# A minibinder against the tRNA-intron lyase of Nosema bombycis

The target is Nosema bombycis tRNA-intron lyase, or possibly one domain of it: MVSLKSYAESLGFFVSDGFKYGVDLLLYTDHPSKVHSKYALLLDRNQSFFEIVAIQRVCCSVNKRLIFVKENEGKYEFYWIRRSINLNKKWDE

The starting binder has 66 residues: GRRVHVLNFPVSEAEADLDVGDVPLEVAASVDPAELFRFPPARFRITRRGGRVRITIEVEVDDDDQ

Predicted starting complex, target first:
Amino acid sequence: MVSLKSYAESLGFFVSDGFKYGVDLLLYTDHPSKVHSKYALLLDRNQSFFEIVAIQRVCCSVNKRLIFVKENEGKYEFYWIRRSINLNKKWDE
Amino acid sequence: GRRVHVLNFPVSEAEADLDVGDVPLEVAASVDPAELFRFPPARFRITRRGGRVRITIEVEVDDDDQ
Repeated sequence: MVSLKSYAESLGFFVSDGFKYGVDLLLYTDHPSKVHSKYALLLDRNQSFFEIVAIQRVCCSVNKRLIFVKENEGKYEFYWIRRSINLNKKWDE
Repeated sequence: GRRVHVLNFPVSEAEADLDVGDVPLEVAASVDPAELFRFPPARFRITRRGGRVRITIEVEVDDDDQ
């Protein structure tokens, strides 16, 4: 299976590590000298739910999209975890 | 057809008293990894069962992407 970094590069992104934000990778839509990173990729490592919430808050504060990544049967699955636009929306308990 | 994705996250003992219903998150699934910018409309549900939070995401897809 190809690494997540190599996979993102094959899609046309520039990539750097995301350790500062508690994520694995930062993806840039252009050269990093010209733009801020747009996506923050976090690989599934059985993180707690509230750890994910904390990471999402950091990503939101710096205007990056948090993409949660699962490896499944030799492929990557991508999930955008974002702040709710409608604060009146309710969850099932 | 319809694809269903399920995410499960543990809740640590230090977090046991936190209420997941107050967390303002939405989750969407990509149907095409090559298009990270495209997350089609989805129904999602977040529930807590004891020490785990489950997120179910339902996405409509066409043809044989299943």

All structures and binding changes described here come from computation, and none has been measured.

The site offers an exposed strand between aromatic surfaces. The binder's second strand pairs with it, through backbone hydrogen bonds running from target Phe78 to Ser84. On one side, the binder's first strand and the following loop cover target Phe49, Phe50, Phe68 and Tyr79. On the other, a binder loop carrying Leu36, Phe37 and Phe39 lies against target Phe13, Tyr39, Phe78 and Trp80.

Each variant is made from the best binder so far, called the parent sequence, and is compared with it. All mutations are in the binder, and target residues are marked as such.

## The loop beside target Phe50

The first variant changes glutamate 15 to methionine and isoleucine 46 to valine, and is expected to be a much weaker binder. In the parent, loop residue Glu15 hydrogen-bonds to target Ser48 and rests against target Phe50, while Ile46, on the third strand, grazes target Trp91. Methionine removes the carboxylate and valine trims a carbon. The variant cannot be placed reliably on the target, so its contacts are unknown.

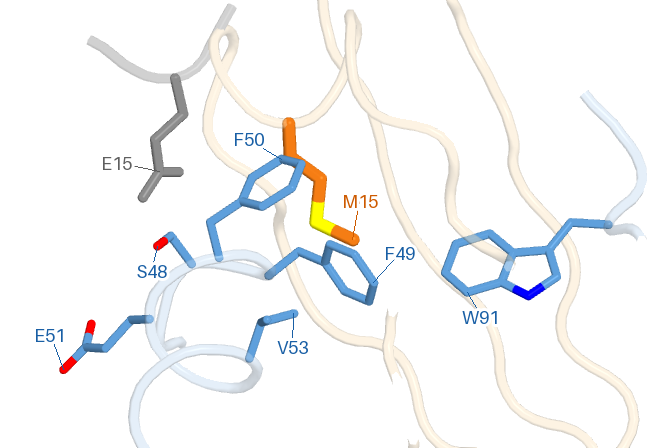
Glutamate 15 to methionine near target Ser48, Phe50 and Glu51, with the variant laid onto the parent's pose, the old side chain gray, the new one orange and the target blue. Only one of the repeated predictions is pictured each time, with dashes for its possible hydrogen bonds; only those that persist from model to model count as bonds in the text.

Combining glutamate 15 to valine, isoleucine 46 to leucine and valine 53 to phenylalanine is predicted to diminish binding sharply. Besides altering the same two positions, this enlarges a fourth-strand side chain that touches target Phe49. Crowding there is plausible, but no dependable complex emerges to show it.

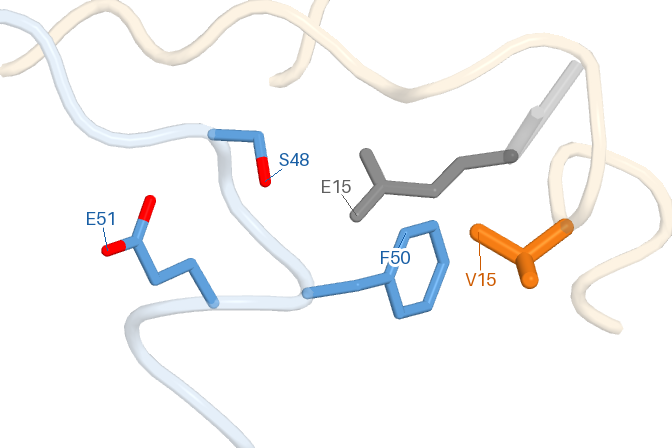
Glutamate 15 to valine, beside target Ser48, Phe50 and Glu51.

Glutamate 15 to methionine, now with arginine 45 to asparagine, is expected to hurt greatly. Arg45, on the third strand, only brushes target Asp92, and the variant's placement is again uncertain. Suspicion falls on position 15, but each variant so far also alters the third strand, which could disturb the binder's own fold. The starting design remains the parent sequence.

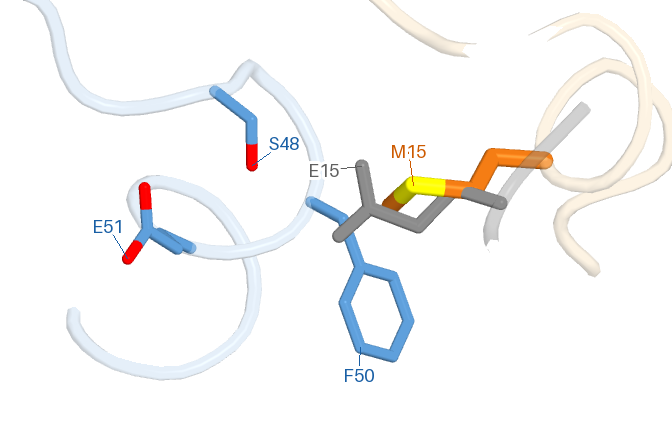
Glutamate 15 to methionine, with target Ser48, Phe50 and Glu51.

## The paired strand and its flanking loops

Changing glutamate 26 to tryptophan leaves predicted binding about the same. This second-strand glutamate forms a salt bridge with target Arg82 and a hydrogen bond with target Ser84. Tryptophan gives up both, yet still lies against these residues and keeps the backbone bond to target Arg82. The polar contacts may be dispensable, or the broad ring may compensate for them. The mutation is not kept.

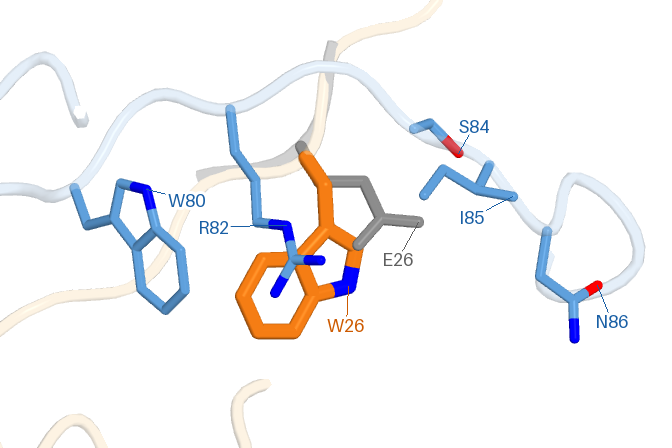
Glutamate 26 to tryptophan, alongside target Trp80, Arg82 and Ser84.

With proline 24 to leucine, leucine 25 to lysine and phenylalanine 37 to leucine, the modelled interface deteriorates. The binder shifts, and position 24 trades its backbone bond with target Ser84 and its contact with target Leu87 for a place against target Phe49. Lys25 leaves the site among target Phe49, Gln56 and Ile81, Leu37 misses target Phe13 and Tyr39, and His5 loses its hydrogen bond to target Tyr79. A charge in a largely nonpolar site and a smaller loop side chain could both contribute. The parent stands.

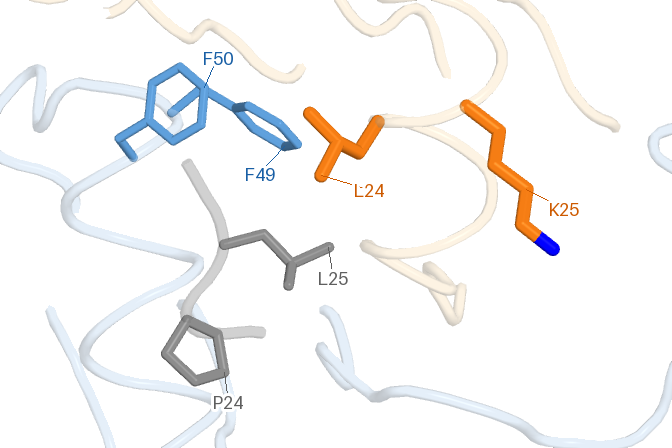
Leucine 25 to lysine and proline 24 to leucine near target Phe49 and Phe50, with the old binder laid onto the new pose.

A variant with alanine 28 to serine and leucine 36 to isoleucine is expected to be a stronger binder. Ser28 keeps the strand's backbone bond to target Trp80, while Ile36 stays against target Phe13 but loses leucine's contact with target Phe78. These contacts do not explain the gain, and neither mutation can be credited alone. Both enter the parent sequence.

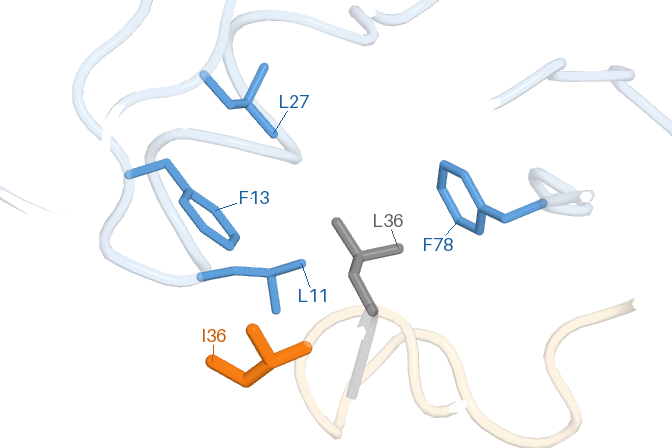
Leucine 36 to isoleucine, among target Leu11, Phe13, Leu27 and Phe78.

Proline 24 to leucine, phenylalanine 37 to tyrosine and phenylalanine 39 to tyrosine together make little predicted difference. Leu24 retains the backbone bond to target Ser84 and reaches target Leu87. Tyr37 still meets target Phe13 and Tyr39, and the binder's Tyr39 adds target Phe78 to its contacts with target Ile67, Tyr79 and Trp80. Elsewhere, Leu25 loses touch with target Phe49. Keeping the rings seems to preserve the loop's fit, but none of these mutations is carried forward.

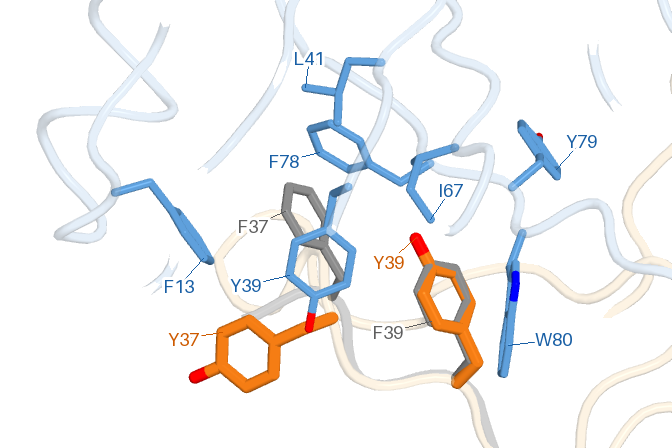
Phenylalanines 37 and 39 to tyrosine, with target Phe13, Tyr39, Ile67, Phe78 and Trp80.

## The outlying strands and neighbouring positions

Phenylalanine 44 to tyrosine is expected neither to help nor to hurt. The original third-strand residue skims target Lys89 and Trp91, whereas tyrosine lies against target Lys90 and forms a backbone bond with target Trp91. These residues belong to the target's terminal loop, where flexibility may limit the value of new contacts. Phe44 stays.

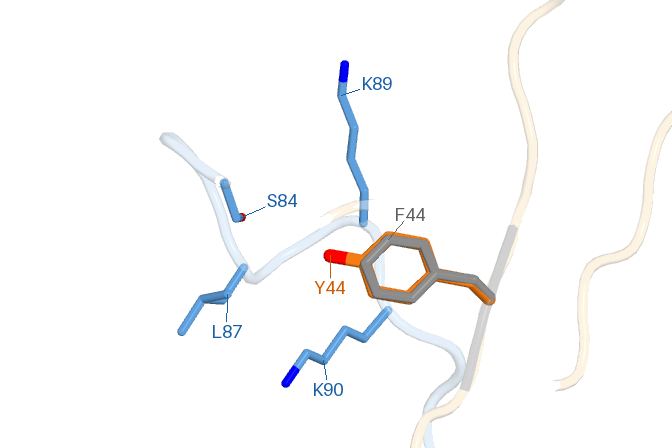
Phenylalanine 44 to tyrosine, near target Leu87, Lys89 and Lys90.

When leucine 7, proline 10 and leucine 25 all change to isoleucine, the modelled interface deteriorates severely. On the parent's first strand, Leu7 contacts target Phe68, Lys70 and Tyr79, and Pro10 fits against target Asn46 to Ser48 while making a backbone bond to target Phe49. Leu25 also meets that phenylalanine. The variant has no trustworthy bound arrangement. Since every replacement is nonpolar, shape or backbone geometry probably matters at one or more of these positions.

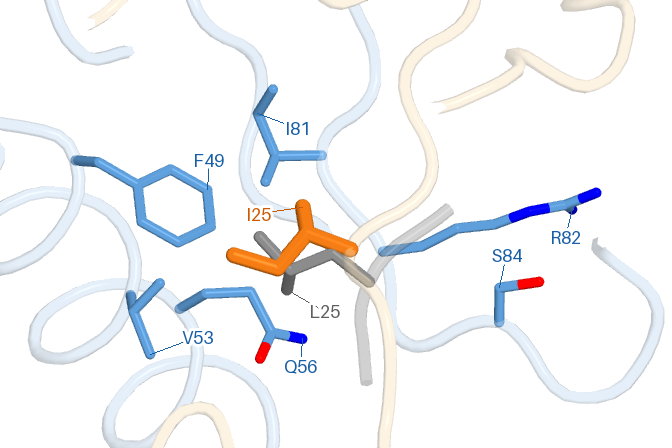
Leucine 25 to isoleucine, among target Phe49, Val53, Gln56 and Ile81.

Mutating glutamate 15 to tyrosine gives a binder expected to match its parent. The hydrogen bond to target Ser48 disappears, while contact with target Phe50 persists. That bond therefore seems inessential, and its loss alone is an unlikely explanation for the earlier methionine and valine variants. The parent keeps Glu15.

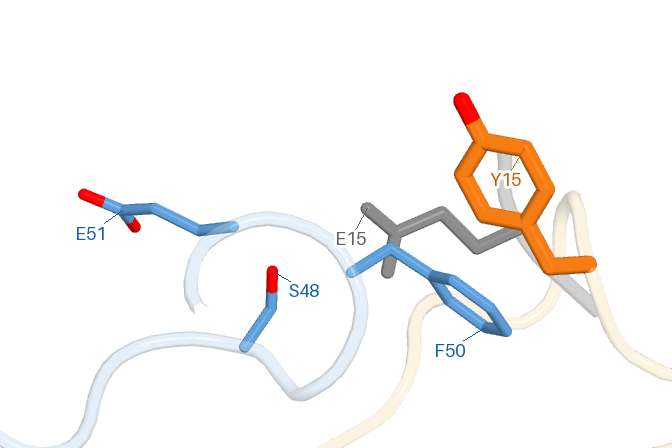
Glutamate 15 to tyrosine, beside target Ser48, Phe50 and Glu51.

The combination of leucine 7 to glutamine, glutamate 26 to leucine and isoleucine 36 to valine is predicted to diminish binding greatly. It puts a polar amide where leucine met target Phe68 and Tyr79, removes the salt bridge to target Arg82, and shortens the side chain facing target Phe13. No reliable complex results. Because the tryptophan variant tolerates losing that salt bridge, position 7 is a reasonable suspect, though it is not tested alone.

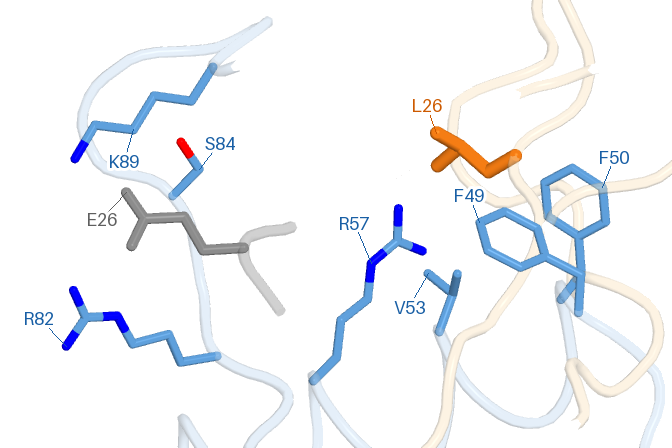
Glutamate 26 to leucine, with target Arg82 and Ser84 among the residues drawn and the variant laid onto the parent's pose.

With glutamate 15 to histidine and arginine 52 to histidine, predicted binding holds steady. Like tyrosine, His15 rests on target Phe50 without bonding to target Ser48, suggesting that a ring can stand in for glutamate here. Position 52, on the fourth strand, has no lasting contact with the target in either form. Neither mutation is retained.

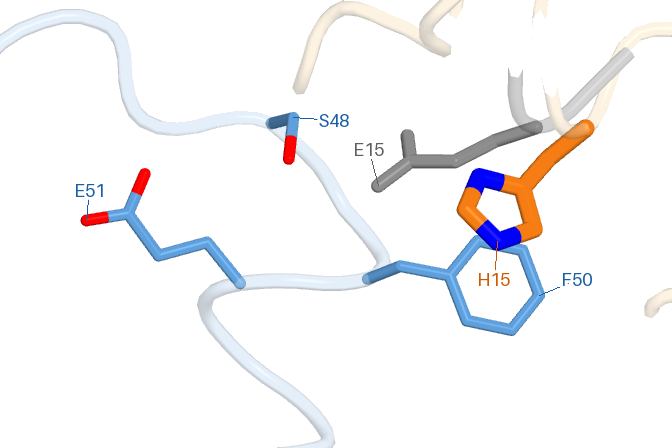
Glutamate 15 to histidine, next to target Ser48, Phe50 and Glu51.

Histidine 5 to phenylalanine is predicted to boost binding. This first-strand histidine both touches target Tyr79 and hydrogen-bonds to it, and phenylalanine keeps only the packing. A less polar ring probably suits this surface because it costs less to remove from water. The distant loop also adjusts, with Ile36 reaching target Tyr7 and Phe37 reaching target Leu41 and Ile67 as Pro33 leaves target Phe78. Similar adjustments accompany neutral variants, however, which points to the ring itself. Phe5 joins the parent sequence.

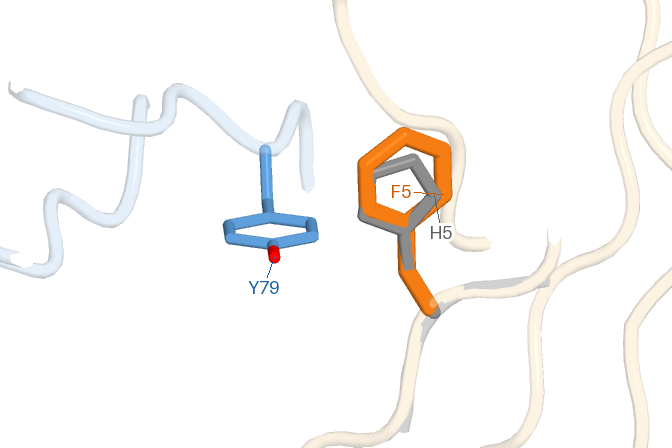
Histidine 5 to phenylalanine, against target Tyr79.

## The aromatic surfaces on either side of the strand

Valine 11 to isoleucine has no appreciable effect on predicted binding. Valine, just past the first strand, contacts target Phe50, whereas the larger isoleucine only grazes target Phe49. Other loop residues also cover target Phe50, which may make this contact expendable. Val11 remains.

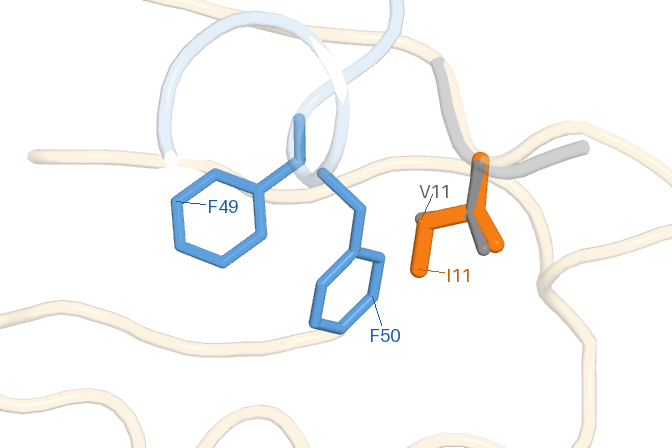
Valine 11 to isoleucine, near target Phe49 and Phe50.

A variant carrying phenylalanine 9 to glutamine, valine 23 to glutamate and phenylalanine 37 to leucine is expected to be a far weaker binder. In the parent, Phe9 sits among target Phe49, Ile52 and Phe68, and Val23 touches target Phe49 and Val53. Phe37 now occupies a broad site lined by target Phe13, Leu27, Tyr39, Leu41, Ile67 and Phe78. Adding polarity on one side and removing a ring on the other plausibly disrupts both, but the variant's position is too uncertain to assign blame.

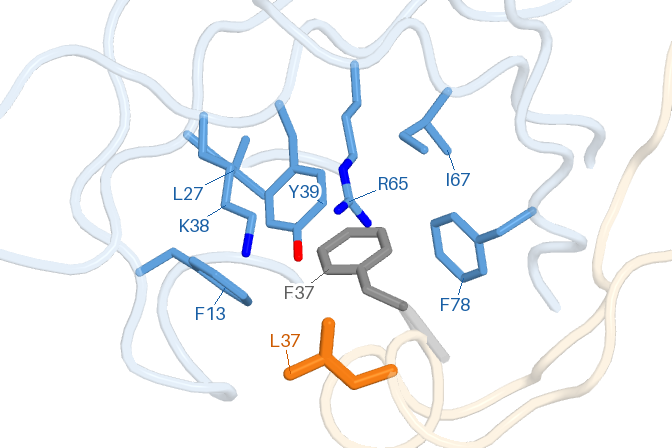
Phenylalanine 37 to leucine among target Phe13, Leu27, Tyr39, Ile67 and Phe78, with the variant laid onto the parent's pose.

Serine 28 to asparagine with phenylalanine 39 to glutamine is expected to hurt badly. Asn28 preserves the backbone bond to target Trp80. Gln39, however, abandons the ring's contacts with target Ile67, Phe78, Tyr79 and Trp80 and merely brushes target Arg82. Nearby Ile36 and Phe37 also lose some packing, although new contacts form elsewhere. The missing ring is the likelier cause, but a contribution from asparagine cannot be excluded. The parent is unchanged.

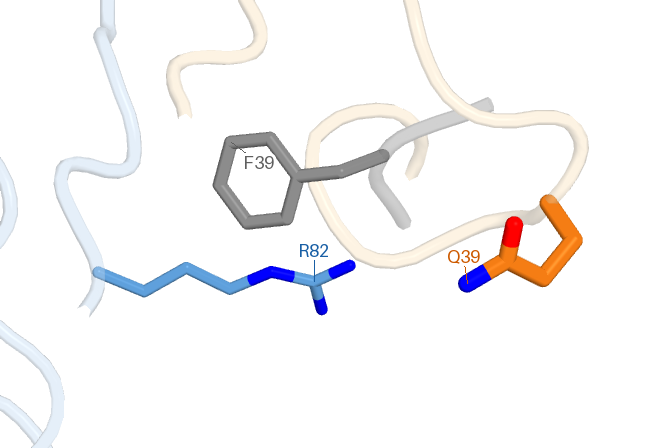
Phenylalanine 39 to glutamine near target Arg82, with the old binder laid onto the new pose.

Changing serine 12 to lysine leaves the modelled interface about as good as before. Serine scarcely reaches target Ser48 from its loop, while lysine lies against it and forms a salt bridge with target Glu51. Contacts with target Trp91 also appear elsewhere. An ion pair at the rim competes with water, which may explain why it adds so little. The variant is not adopted.

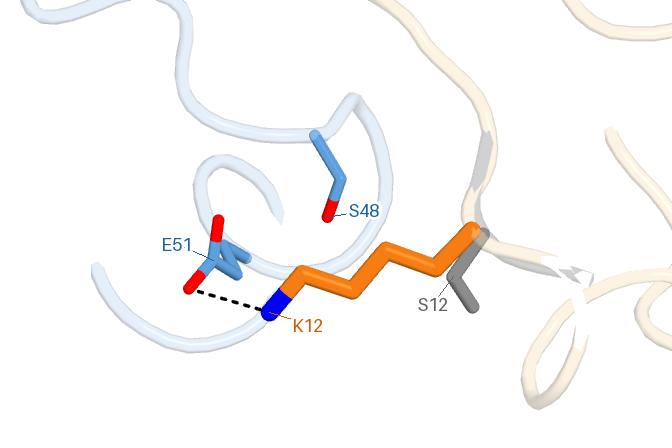
Serine 12 to lysine, with target Ser48 and Glu51.

Together, serine 12 to lysine, leucine 18 to arginine and leucine 25 to isoleucine are predicted to boost binding. Lys12 again pairs with target Glu51, Arg18 takes over leucine's contact with target Phe50, and Ile25 keeps the site among target Phe49, Gln56 and Ile81. Elsewhere, Ser30 settles against target Phe78, and Phe44 and Thr56 engage target Trp91.

Since Lys12 alone is neutral, the gain appears to need at least one of its companions. Arginine can interact favorably with an aromatic face, and isoleucine suits a strand, but neither effect is isolated. The result also shifts suspicion in the earlier triple-isoleucine variant toward positions 7 and 10. All three mutations are kept.

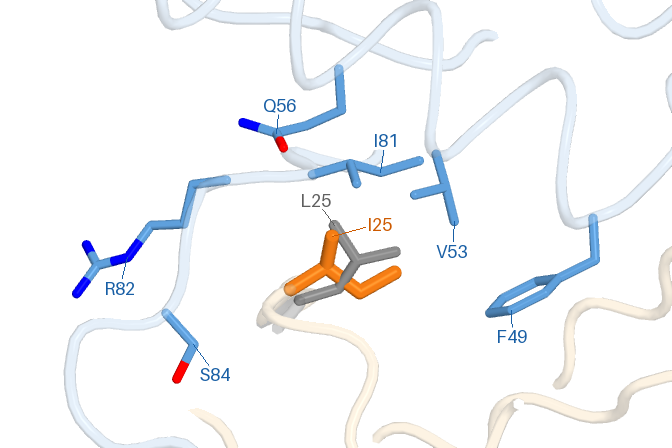
Leucine 25 to isoleucine, with target Phe49, Val53, Gln56 and Ile81.

## The interface as a whole

This last variant is the best overall, and is expected to be a far stronger binder than the starting design: GRRVFVLNFPVKEAEADRDVGDVPIEVSASVDPAEIFRFPPARFRITRRGGRVRITIEVEVDDDDQ

It differs from the start at Phe5, Lys12, Arg18, Ile25, Ser28 and Ile36.

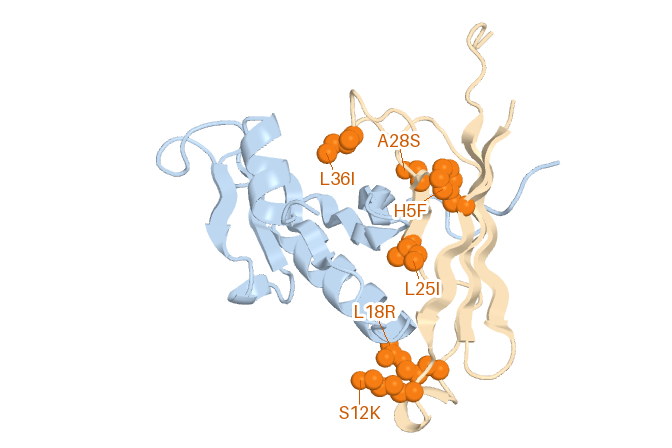
The final complex, with the target pale blue, the binder pale orange and the side chains that differ from the start as orange spheres.

The predictions favor a binder that pairs its backbone with target Phe78 to Ser84 and covers the aromatic surfaces on both sides. On one side, they favor phenylalanine at position 5 against target Tyr79, with Leu7, Phe9, Pro10, Val23 and leucine or isoleucine at 25 around target Phe49 and Phe68. On the other, they favor an aliphatic residue at 36 and aromatic rings at 37 and 39, where tyrosine is tolerated. Apart from Phe5, these preferences rest on contacts and combined mutations.

The rim allows more choice. Position 15 accepts glutamate, tyrosine or histidine against target Phe50, and the best design places lysine and arginine nearby, although gaining or losing a salt bridge alone changes predicted binding little. The predictions argue against polar or charged replacements in the nonpolar patches, against removing the loop's aromatic rings, and against reshaping the first or third strand alongside other interface changes.